# Mutating an antibody against a polymerase beta nucleotidyltransferase domain-containing protein

Target sequence: MELEKLPKSIQDELNIAKEIILTAGAKEIYIFGSIARGDYSDNSDIDLAIIGLEKSKFFHVYGELLEKLRHDIDVIGLDYDNEFSTELKKSGTLIRVA

Starting antibody Fv: VH: QVQLQQSDAELVKPGASVKISCKASGYTIRKAYLHWVKQKPEQGLEWIGYINSAYGGTKYNEKFKGKATLTADKSSSTAYMQLNSLTSEDSAVYFCKMIFSEYWGQGTTLTVSS VL: DIVMTQSQKFMSTSLGNRVSVTCKASQNVGNNVAWFQQKPGQSPKTLIYSTPLRESGVPDRFTGSGSGTDFTLTINNVQSEDLAEYFCQQLYGDDFTFGGGTKLEIK

Structure prediction before any mutation:
């Protein structure tokens, strides 16, 4: 997928999210879910997967994202050891955005 | 605004297991992190763990690993906490809370009595 | 193991005053401190979900401040409904420990 072809509203939101998440010390940011599958509208949820963010900072970052962004969001730590992250890495669609 | 409705009070015998539920109502939140907290009147508040109710990712307080198991049913907007091998030390009020909501669930009182 | 200490178990104030509830962490926790209010006979509710960020719907007379090890919840223009116990919680470590609580009385 070419990120430049996403609606401007989504592109602007991703830029805000990248700044917040990278400033907190994360190494990599991906999108997943409907946007990553190409099944989206201007109001689609933005689903983010993060690598390299310390667990202790996770809820502060998530709170900042919910405050600053207009879209509904969910955030997961892709390198946090859990069943969903393992399945997403194995068979899900992840698109790197930072 | 999300409202969290917890299951009714439980009276159980030592050694049993219990499953406490926490249902989100009013607005369905499929992607929220749900925390569980234990409160005893003289011992304060203890964080048990969290679950992402949409995706099932969990984190546990080390003290509660093996004691508590957190699950969620996305289709019913309900999270669950199972407590195993109950002792009198597990008698408490247990709360669920959404991390970005002003309100907690109403609490579920668990009494473990022989 | 991060210990959160609320050194004052009880505080008294008068309507309209400003009161400060303090919380000290045993190590640097950045800004990762939340504050909760529990009124008698009720479940707690969140005031500050990560210092200084206020939860939606919480009056702006409640403010959270501090970083590192020293944190303060300030209640301006204290109202009668602010009679409650206040708890801090750190969200930095592997176990999200709470402070012991501070009961606010209004005389």
């Amino acid at each position: 997928m070419e990120l430049e072809k996403l609606p401007k509203s989504i592109q602007d939101e991703l830029n805000i999210a990248k700044e917040i998440i990278l400033t907190a010390g994360a190494k990599e940011i991906y999108i997943f879910g409907s946007i990553a599958r190409g099944d989206y509208s201007d109001n689609s949820d933005i689903d983010l997967a993060i690598i390299g963010l310390e667990k202790s900072k996770f809820f502060h970052v998530y709170g900042e994202l919910l405050e600053k962004l207009r879209h509904d969001i969910d955030v997961i730590g892709l390198d946090y050891d859990n069943e969903f992250s393992t399945e997403l890495k194995k068979s899900g669609t992840l698109i790197r955005v930072a | 605004q999300v409202q969290l409705q917890q299951s009714d009070a439980e009276l159980v015998k030592p050694g049993a297991s219990v499953k406490i539920s926490c249902k989100a109502s009013g607005y369905t939140i499929r992607k929220a992190y749900l925390h569980w907290v234990k409160q005893k009147p003289e011992q304060g508040l203890e964080w048990i763990g969290y679950i992402n109710s949409a995706y099932g990712g969990t984190k546990y307080n080390e003290k509660f690993k093996g004691k508590a198991t957190l699950t969620a049913d996305k289709s019913s907007s309900t999270a669950y906490m199972q407590l195993n091998s109950l002792t009198s030390e597990d008698s408490a009020v247990y709360f669920c809370k959404m991390i970005f909501s002003e309100y907690w669930g109403q609490g579920t009182t668990l009494t473990v009595s022989s | 193991d991060i210990v959160m200490t609320q050194s004052q178990k009880f505080m008294s104030t008068s309507l309209g005053n400003r009161v400060s509830v303090t919380c000290k962490a045993s190590q640097n926790v950045g800004n990762n401190v939340a504050w909760f209010q529990q009124k008698p006979g009720q479940s707690p509710k969140t005031l500050i979900y990560s210092t200084p960020l206020r939860e939606s719907g919480v009056p702006d007379r409640f403010t959270g401040s501090g970083s590192g090890t020293d944190f303060t919840l300030t209640i301006n223009n204290v109202q009668s409904e602010d009679l409650a116990e206040y708890f801090c919680q750190q969200l930095y470590g592997d176990d999200f420990t709470f402070g012991g609580g501070t009961k606010l009385e209004i005389k």

The site on the target includes helical residues S56, F58, F59, H60, Y62, G63, L66 and F84, strand residues D47, D74, V75 and I76, and loop residues F32, D45, D72 and N82. Antibody residues are marked HC (heavy chain) or LC (light chain), and unmarked residues are the target's. Numbering is sequential along each chain.

Every structure and binding outcome here is a computed prediction, untested by experiment.

## Round 1: LC N32→Y

LC N32, in CDR-L1, hydrogen-bonds to the S56 backbone. Does the tyrosine variant lose predicted affinity?

No, it gains affinity in the model and becomes the best design so far. The ring lies against S56, K57 and H60, and this broader contact probably outweighs the lost bond.

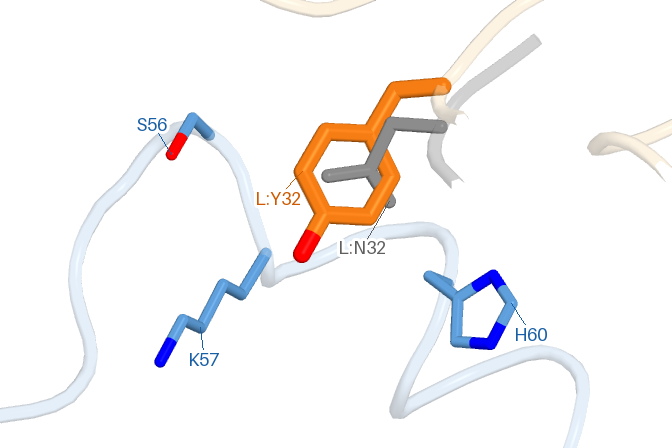
LC N32→Y beside S56, K57 and H60, with the old side chain gray, the new one orange and target residues blue. The close-ups each come from a single predicted structure, whose polar contacts are dashed; the description keeps to bonds found in a majority of the models.

## Round 2: HC I99→L

HC I99, in CDR-H3, rests on F59. Is the leucine variant predicted to bind more tightly or more loosely than the best design so far?

Neither; it does about as well, and isoleucine stays. Leucine also meets F59, which apparently accepts either branching pattern.

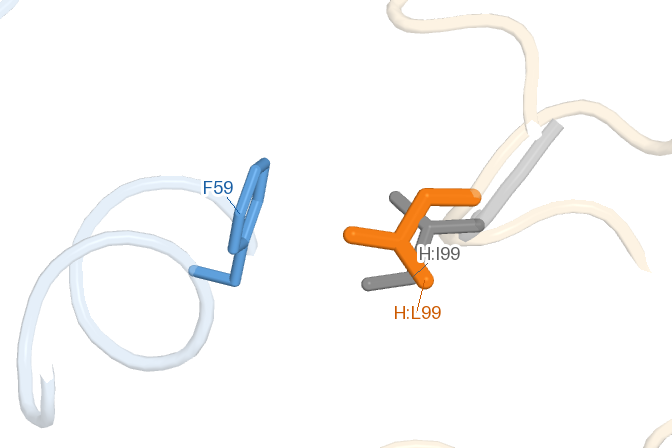
HC I99→L with target F59.

## Round 3: LC Y92→N

LC Y92, in CDR-L3, sits against S56. Does asparagine leave predicted binding intact?

Yes, essentially untouched, and tyrosine is retained. Asparagine only grazes S56, suggesting that this contact contributes little.

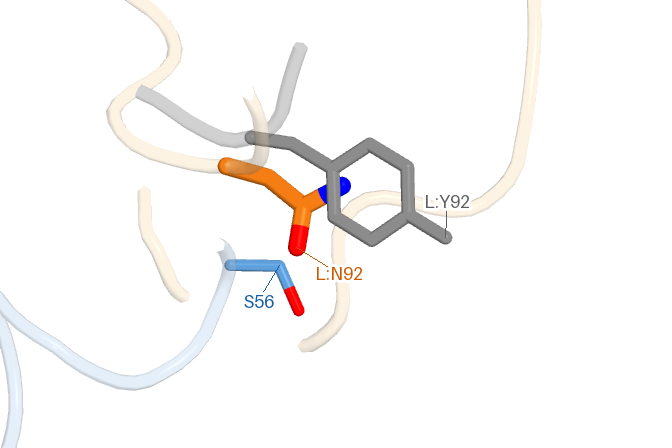
LC Y92→N with target S56.

## Round 4: HC Y33→H/HC Y55→L/LC Y49→W

HC Y33 (CDR-H1) contacts F58, F59 and Y62 and hydrogen-bonds to the V75 backbone. HC Y55 (CDR-H2) meets F32, D74 and F84 and bonds to D47, while framework residue LC Y49 lies on G63. Do these mutations damage the modelled interface?

Yes, binding likely suffers severely, and they are dropped. No reliable pose emerges. Histidine may be too short to replace HC Y33, but the blame cannot be divided.

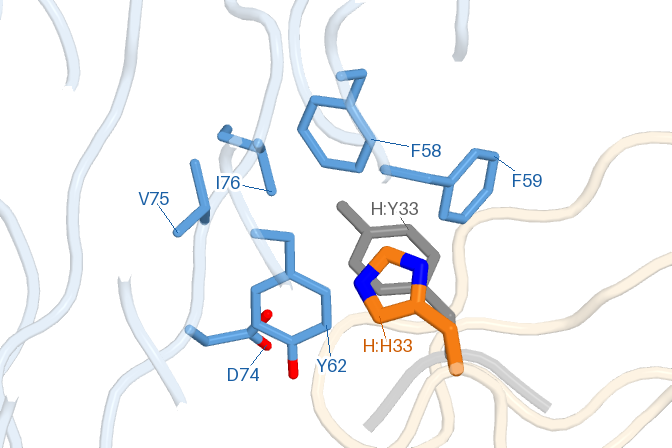
HC Y33→H with target F58, F59, Y62, D74, V75 and I76.

## Round 5: HC Y27→N/LC Y32→F

HC Y27, in CDR-H1, brushes D72, and LC Y32 covers S56, K57 and H60. What is the predicted effect on binding?

Neutral, so neither is kept. HC N27 has no lasting contact, while phenylalanine retains all the tyrosine's partners, so the hydroxyl seems dispensable. Elsewhere, HC Y55 trades its D47 bond for contact with I76, and LC Y49 bonds to the G63 backbone.

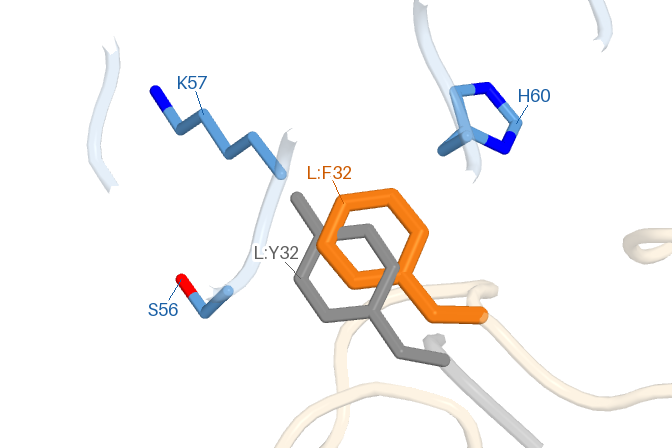
LC Y32→F with target S56, K57 and H60.

## Round 6: LC Y32→W

LC Y32 still lies along S56, K57 and H60. Does tryptophan strengthen or weaken the modelled complex?

It weakens it and is rejected. The variant cannot be placed with confidence; perhaps the double ring is too bulky for this spot.

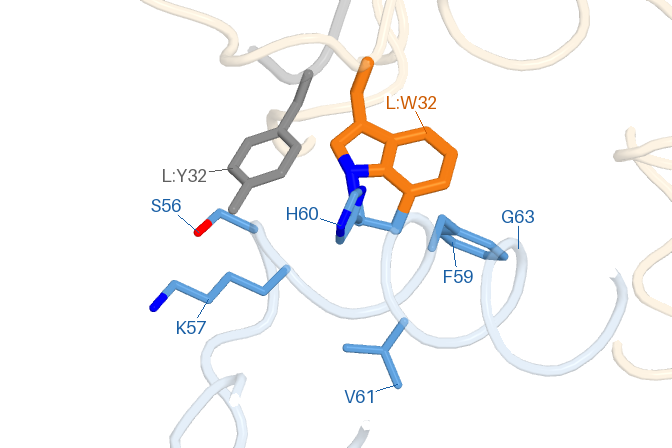
LC Y32→W with target S56, K57, F59, H60, V61 and G63.

## Round 7: HC Y27→M/HC Y55→L

HC Y27 skims D72, while HC Y55 contacts F32, D74 and F84 and bonds to D47. Does this variant lose predicted affinity?

No, affinity is preserved in the model, though the pair is not adopted. Methionine finds no steady partner. Leucine keeps the packing without the D47 bond, so hydrophobic bulk appears sufficient, and it is unlikely to explain round 4 alone.

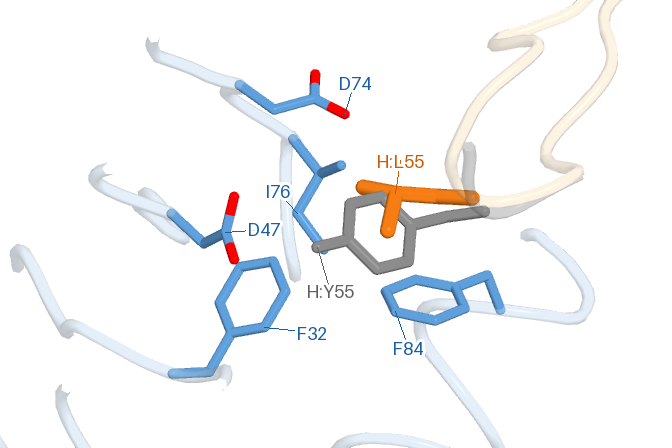
HC Y55→L with target F32, D47, D74, I76 and F84.

## Round 8: LC Y49→W/LC L91→Q/LC F96→T

LC Y49 rests on G63. In CDR-L3, LC L91 grazes S56 and LC F96 meets F59. Is predicted binding tighter or looser?

Far looser, and all three are discarded. There is no dependable pose to inspect. LC Y49→W, shared with round 4, is suspect but never tested alone, and removing a ring beside F59 could also hurt.

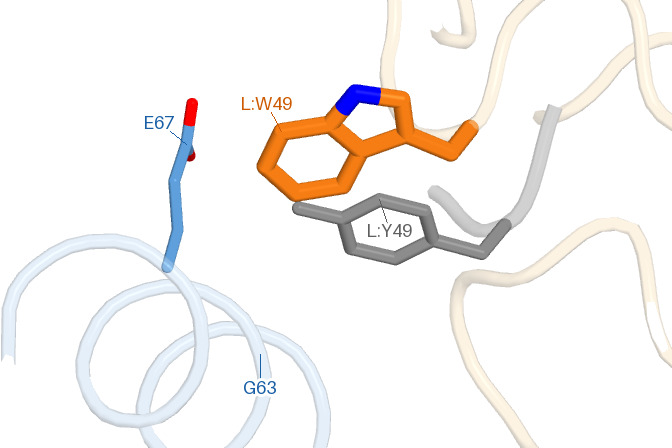
LC Y49→W with target G63 and E67.

## Round 9: HC K31→R/HC Y50→R

HC K31 (CDR-H1) forms salt bridges with D45 and D47, touches D74 and bonds through its backbone to Y62. HC Y50 (CDR-H2) leans on F59. Do two arginines leave predicted binding intact?

No, they impair it greatly and are dropped. The model settles on no trustworthy pose. HC K31→R preserves charge, so losing the ring beside F59 seems the likelier cause, though neither mutation is isolated.

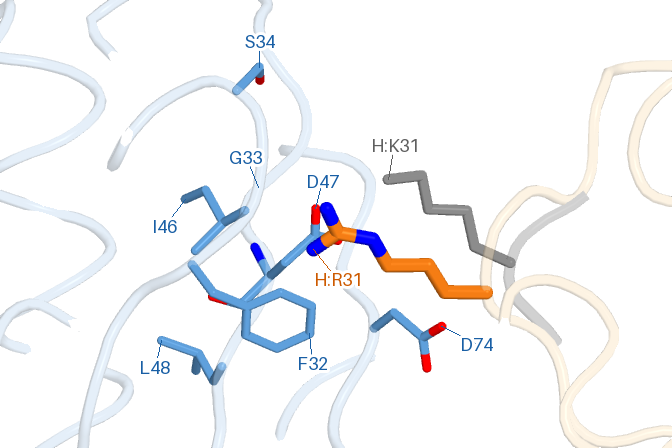
HC K31→R, laid onto the earlier design's pose, with target F32, G33, S34, I46, D47, L48 and D74.

## Round 10: HC Y27→I/HC A32→K

In CDR-H1, HC Y27 makes slight contact with D72, as HC A32 does with Y62. Do these mutations damage the modelled interface?

No, they likely benefit binding, and both are carried forward. HC I27 has no stable contact. HC K32 lies against D74 and bonds through its backbone to Y62, while HC R30 now meets D72. Added positive charge plausibly suits this acidic patch, but the credit belongs to the pair.

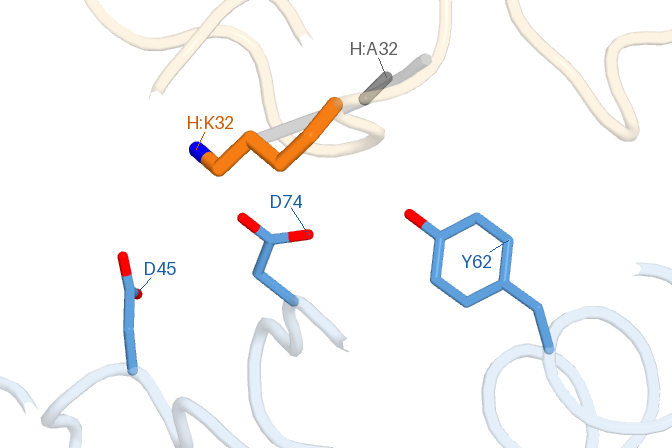
HC A32→K with target D45, Y62 and D74.

## Round 11: LC F96→K

LC F96 presses against F59. What is the predicted effect of lysine on binding?

Negative, so phenylalanine stays. Lysine holds no steady contact, and although LC L53 gains H60, HC K59 ends up near the like-charged K55. A charged, flexible chain is probably a poor substitute for a ring beside F59.

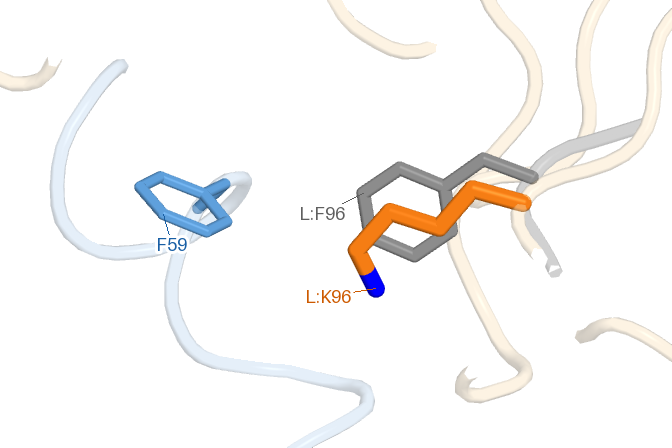
LC F96→K with target F59.

## Round 12: HC G57→I

HC G57, in CDR-H2, has no consistent target contact. Does isoleucine strengthen or weaken the modelled complex?

It strengthens it and joins the best design so far. The side chain reaches I76, N82 and F84, probably burying a largely hydrophobic patch that glycine leaves uncovered.

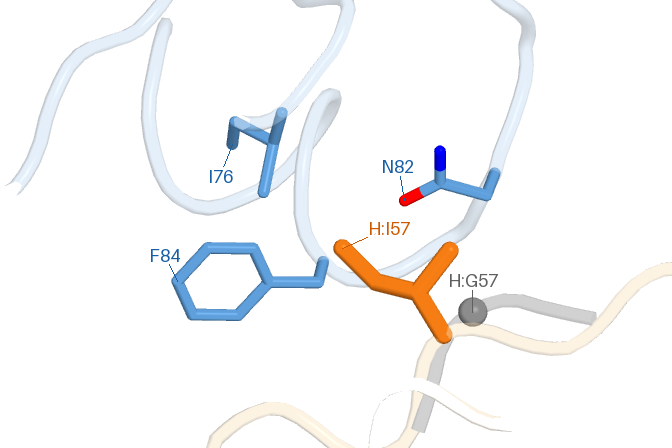
HC G57→I with target I76, N82 and F84.

## Round 13: HC I29→S/LC Y32→S/LC L91→Y

HC I29 (CDR-H1) has no steady partner, LC Y32 covers S56, K57 and H60, and LC L91 brushes S56. Does this variant lose predicted affinity?

No, the model shows a gain, and all three are kept. HC S29 also lacks a partner, LC S32 only skims S56 and H60, and LC Y49 loses a hydrogen bond to E67. LC Y91, however, reaches F59. That contact may outweigh the losses, with the small serine perhaps making room, but the effects are not separated.

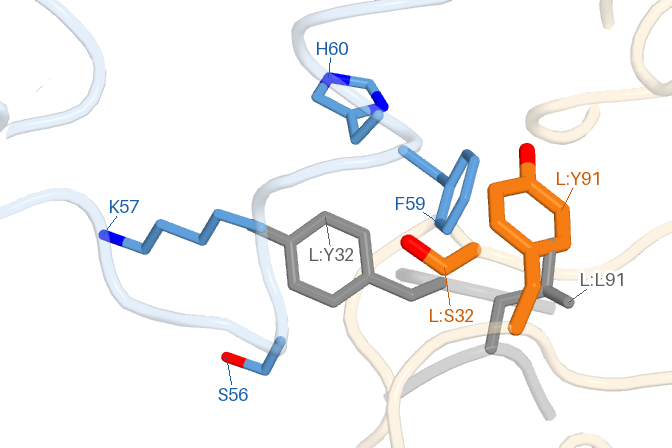
LC Y32→S/LC L91→Y with target S56, K57, F59 and H60.

## Round 14: HC A54→T/HC Y55→F/LC E55→N

HC A54 (CDR-H2) grazes D74, HC Y55 meets F32, D74 and F84 and bonds to D47, and LC E55 (CDR-L2) lacks stable contacts. Is tighter or looser binding expected?

Neither; it is about the same, and none is adopted. Threonine still grazes D74 and asparagine stays unengaged. Phenylalanine keeps the packing and adds I76, again suggesting that the D47 bond is optional. Elsewhere, HC K32 gains a backbone bond to Y62 and HC F100 loses L66.

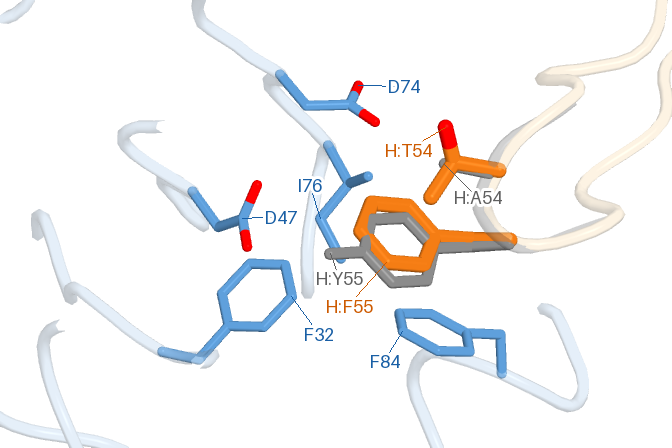
HC A54→T/HC Y55→F with target F32, D47, D74, I76 and F84.

## Round 15: HC Y50→S

HC Y50 contacts only F59. Does serine leave predicted binding intact?

No, it impairs it severely, and tyrosine stays. Serine loses hold of F59, and a regained bond from LC Y49 to E67 does not compensate. The ring probably forms an essential wall around F59, consistent with round 9.

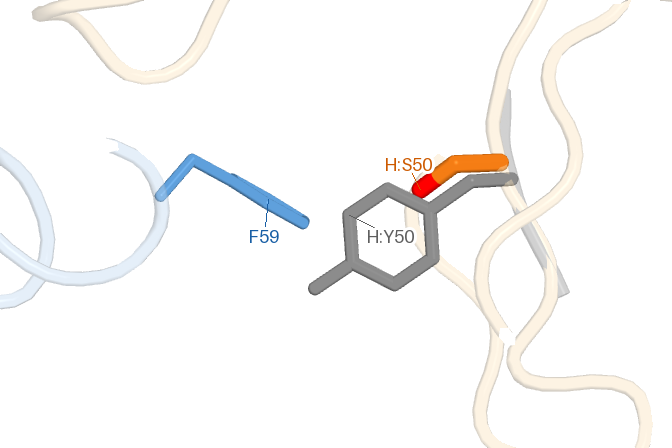
HC Y50→S with target F59.

## Round 16: HC F100→W/LC Y91→D/LC Y92→W

HC F100, in CDR-H3, spans F59, Y62, G63 and L66. LC Y91 meets F59, and LC Y92 meets S56. Do these mutations damage the modelled interface?

Yes, binding likely suffers badly, and they are rejected. HC W100 touches F59, H60 and G63 but loses Y62 and L66. LC D91 merely brushes S56, and LC W92 has no lasting partner. HC K31 gains L66 and HC K32 a backbone bond to Y62. Disrupted aromatic packing around F59 is a plausible cause, though no single mutation can be blamed.

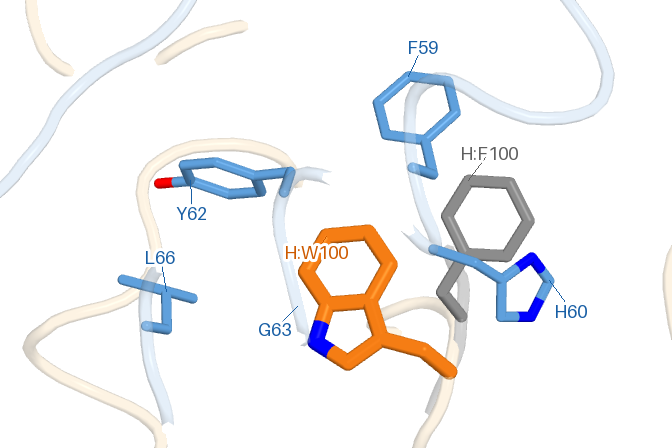
HC F100→W, with the old binder laid onto the new pose, beside target F59, H60, Y62, G63 and L66.

## What this target wants from a binder

The best design overall comes from round 13, with a confidently modelled interface and far better predicted binding than the start. It carries HC Y27→I/HC I29→S/HC A32→K/HC G57→I/LC N32→S/LC L91→Y.

Final sequence: VH: QVQLQQSDAELVKPGASVKISCKASGITSRKKYLHWVKQKPEQGLEWIGYINSAYGITKYNEKFKGKATLTADKSSSTAYMQLNSLTSEDSAVYFCKMIFSEYWGQGTTLTVSS VL: DIVMTQSQKFMSTSLGNRVSVTCKASQNVGNSVAWFQQKPGQSPKTLIYSTPLRESGVPDRFTGSGSGTDFTLTINNVQSEDLAEYFCQQYYGDDFTFGGGTKLEIK

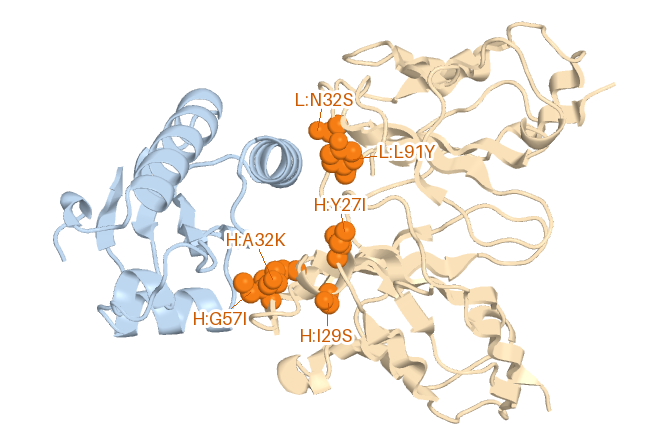
The whole final complex, with the target pale blue, the binder pale orange and side chains that differ from the start as orange spheres.

The predictions favor enclosing F59 with aromatic rings at HC 33, HC 50, HC 100, LC 91 and LC 96, plus isoleucine or leucine at HC 99. Single mutations support HC Y50 and LC F96 most directly.

They also favor hydrophobic bulk near F84: tyrosine, phenylalanine or leucine at HC 55, and isoleucine at HC 57. Along the acidic patch, the final model pairs HC R30 with D72 in a salt bridge, rests HC K32 on D74 and hydrogen-bonds HC N52 to D74.

HC 27 and LC 92 appear more forgiving, and LC 32 accepts tyrosine, phenylalanine or, alongside LC Y91, serine. The predictions argue against tryptophan at LC 32, less certainly at LC 49 and HC 100, and above all against replacing the rings around F59 with small or charged side chains.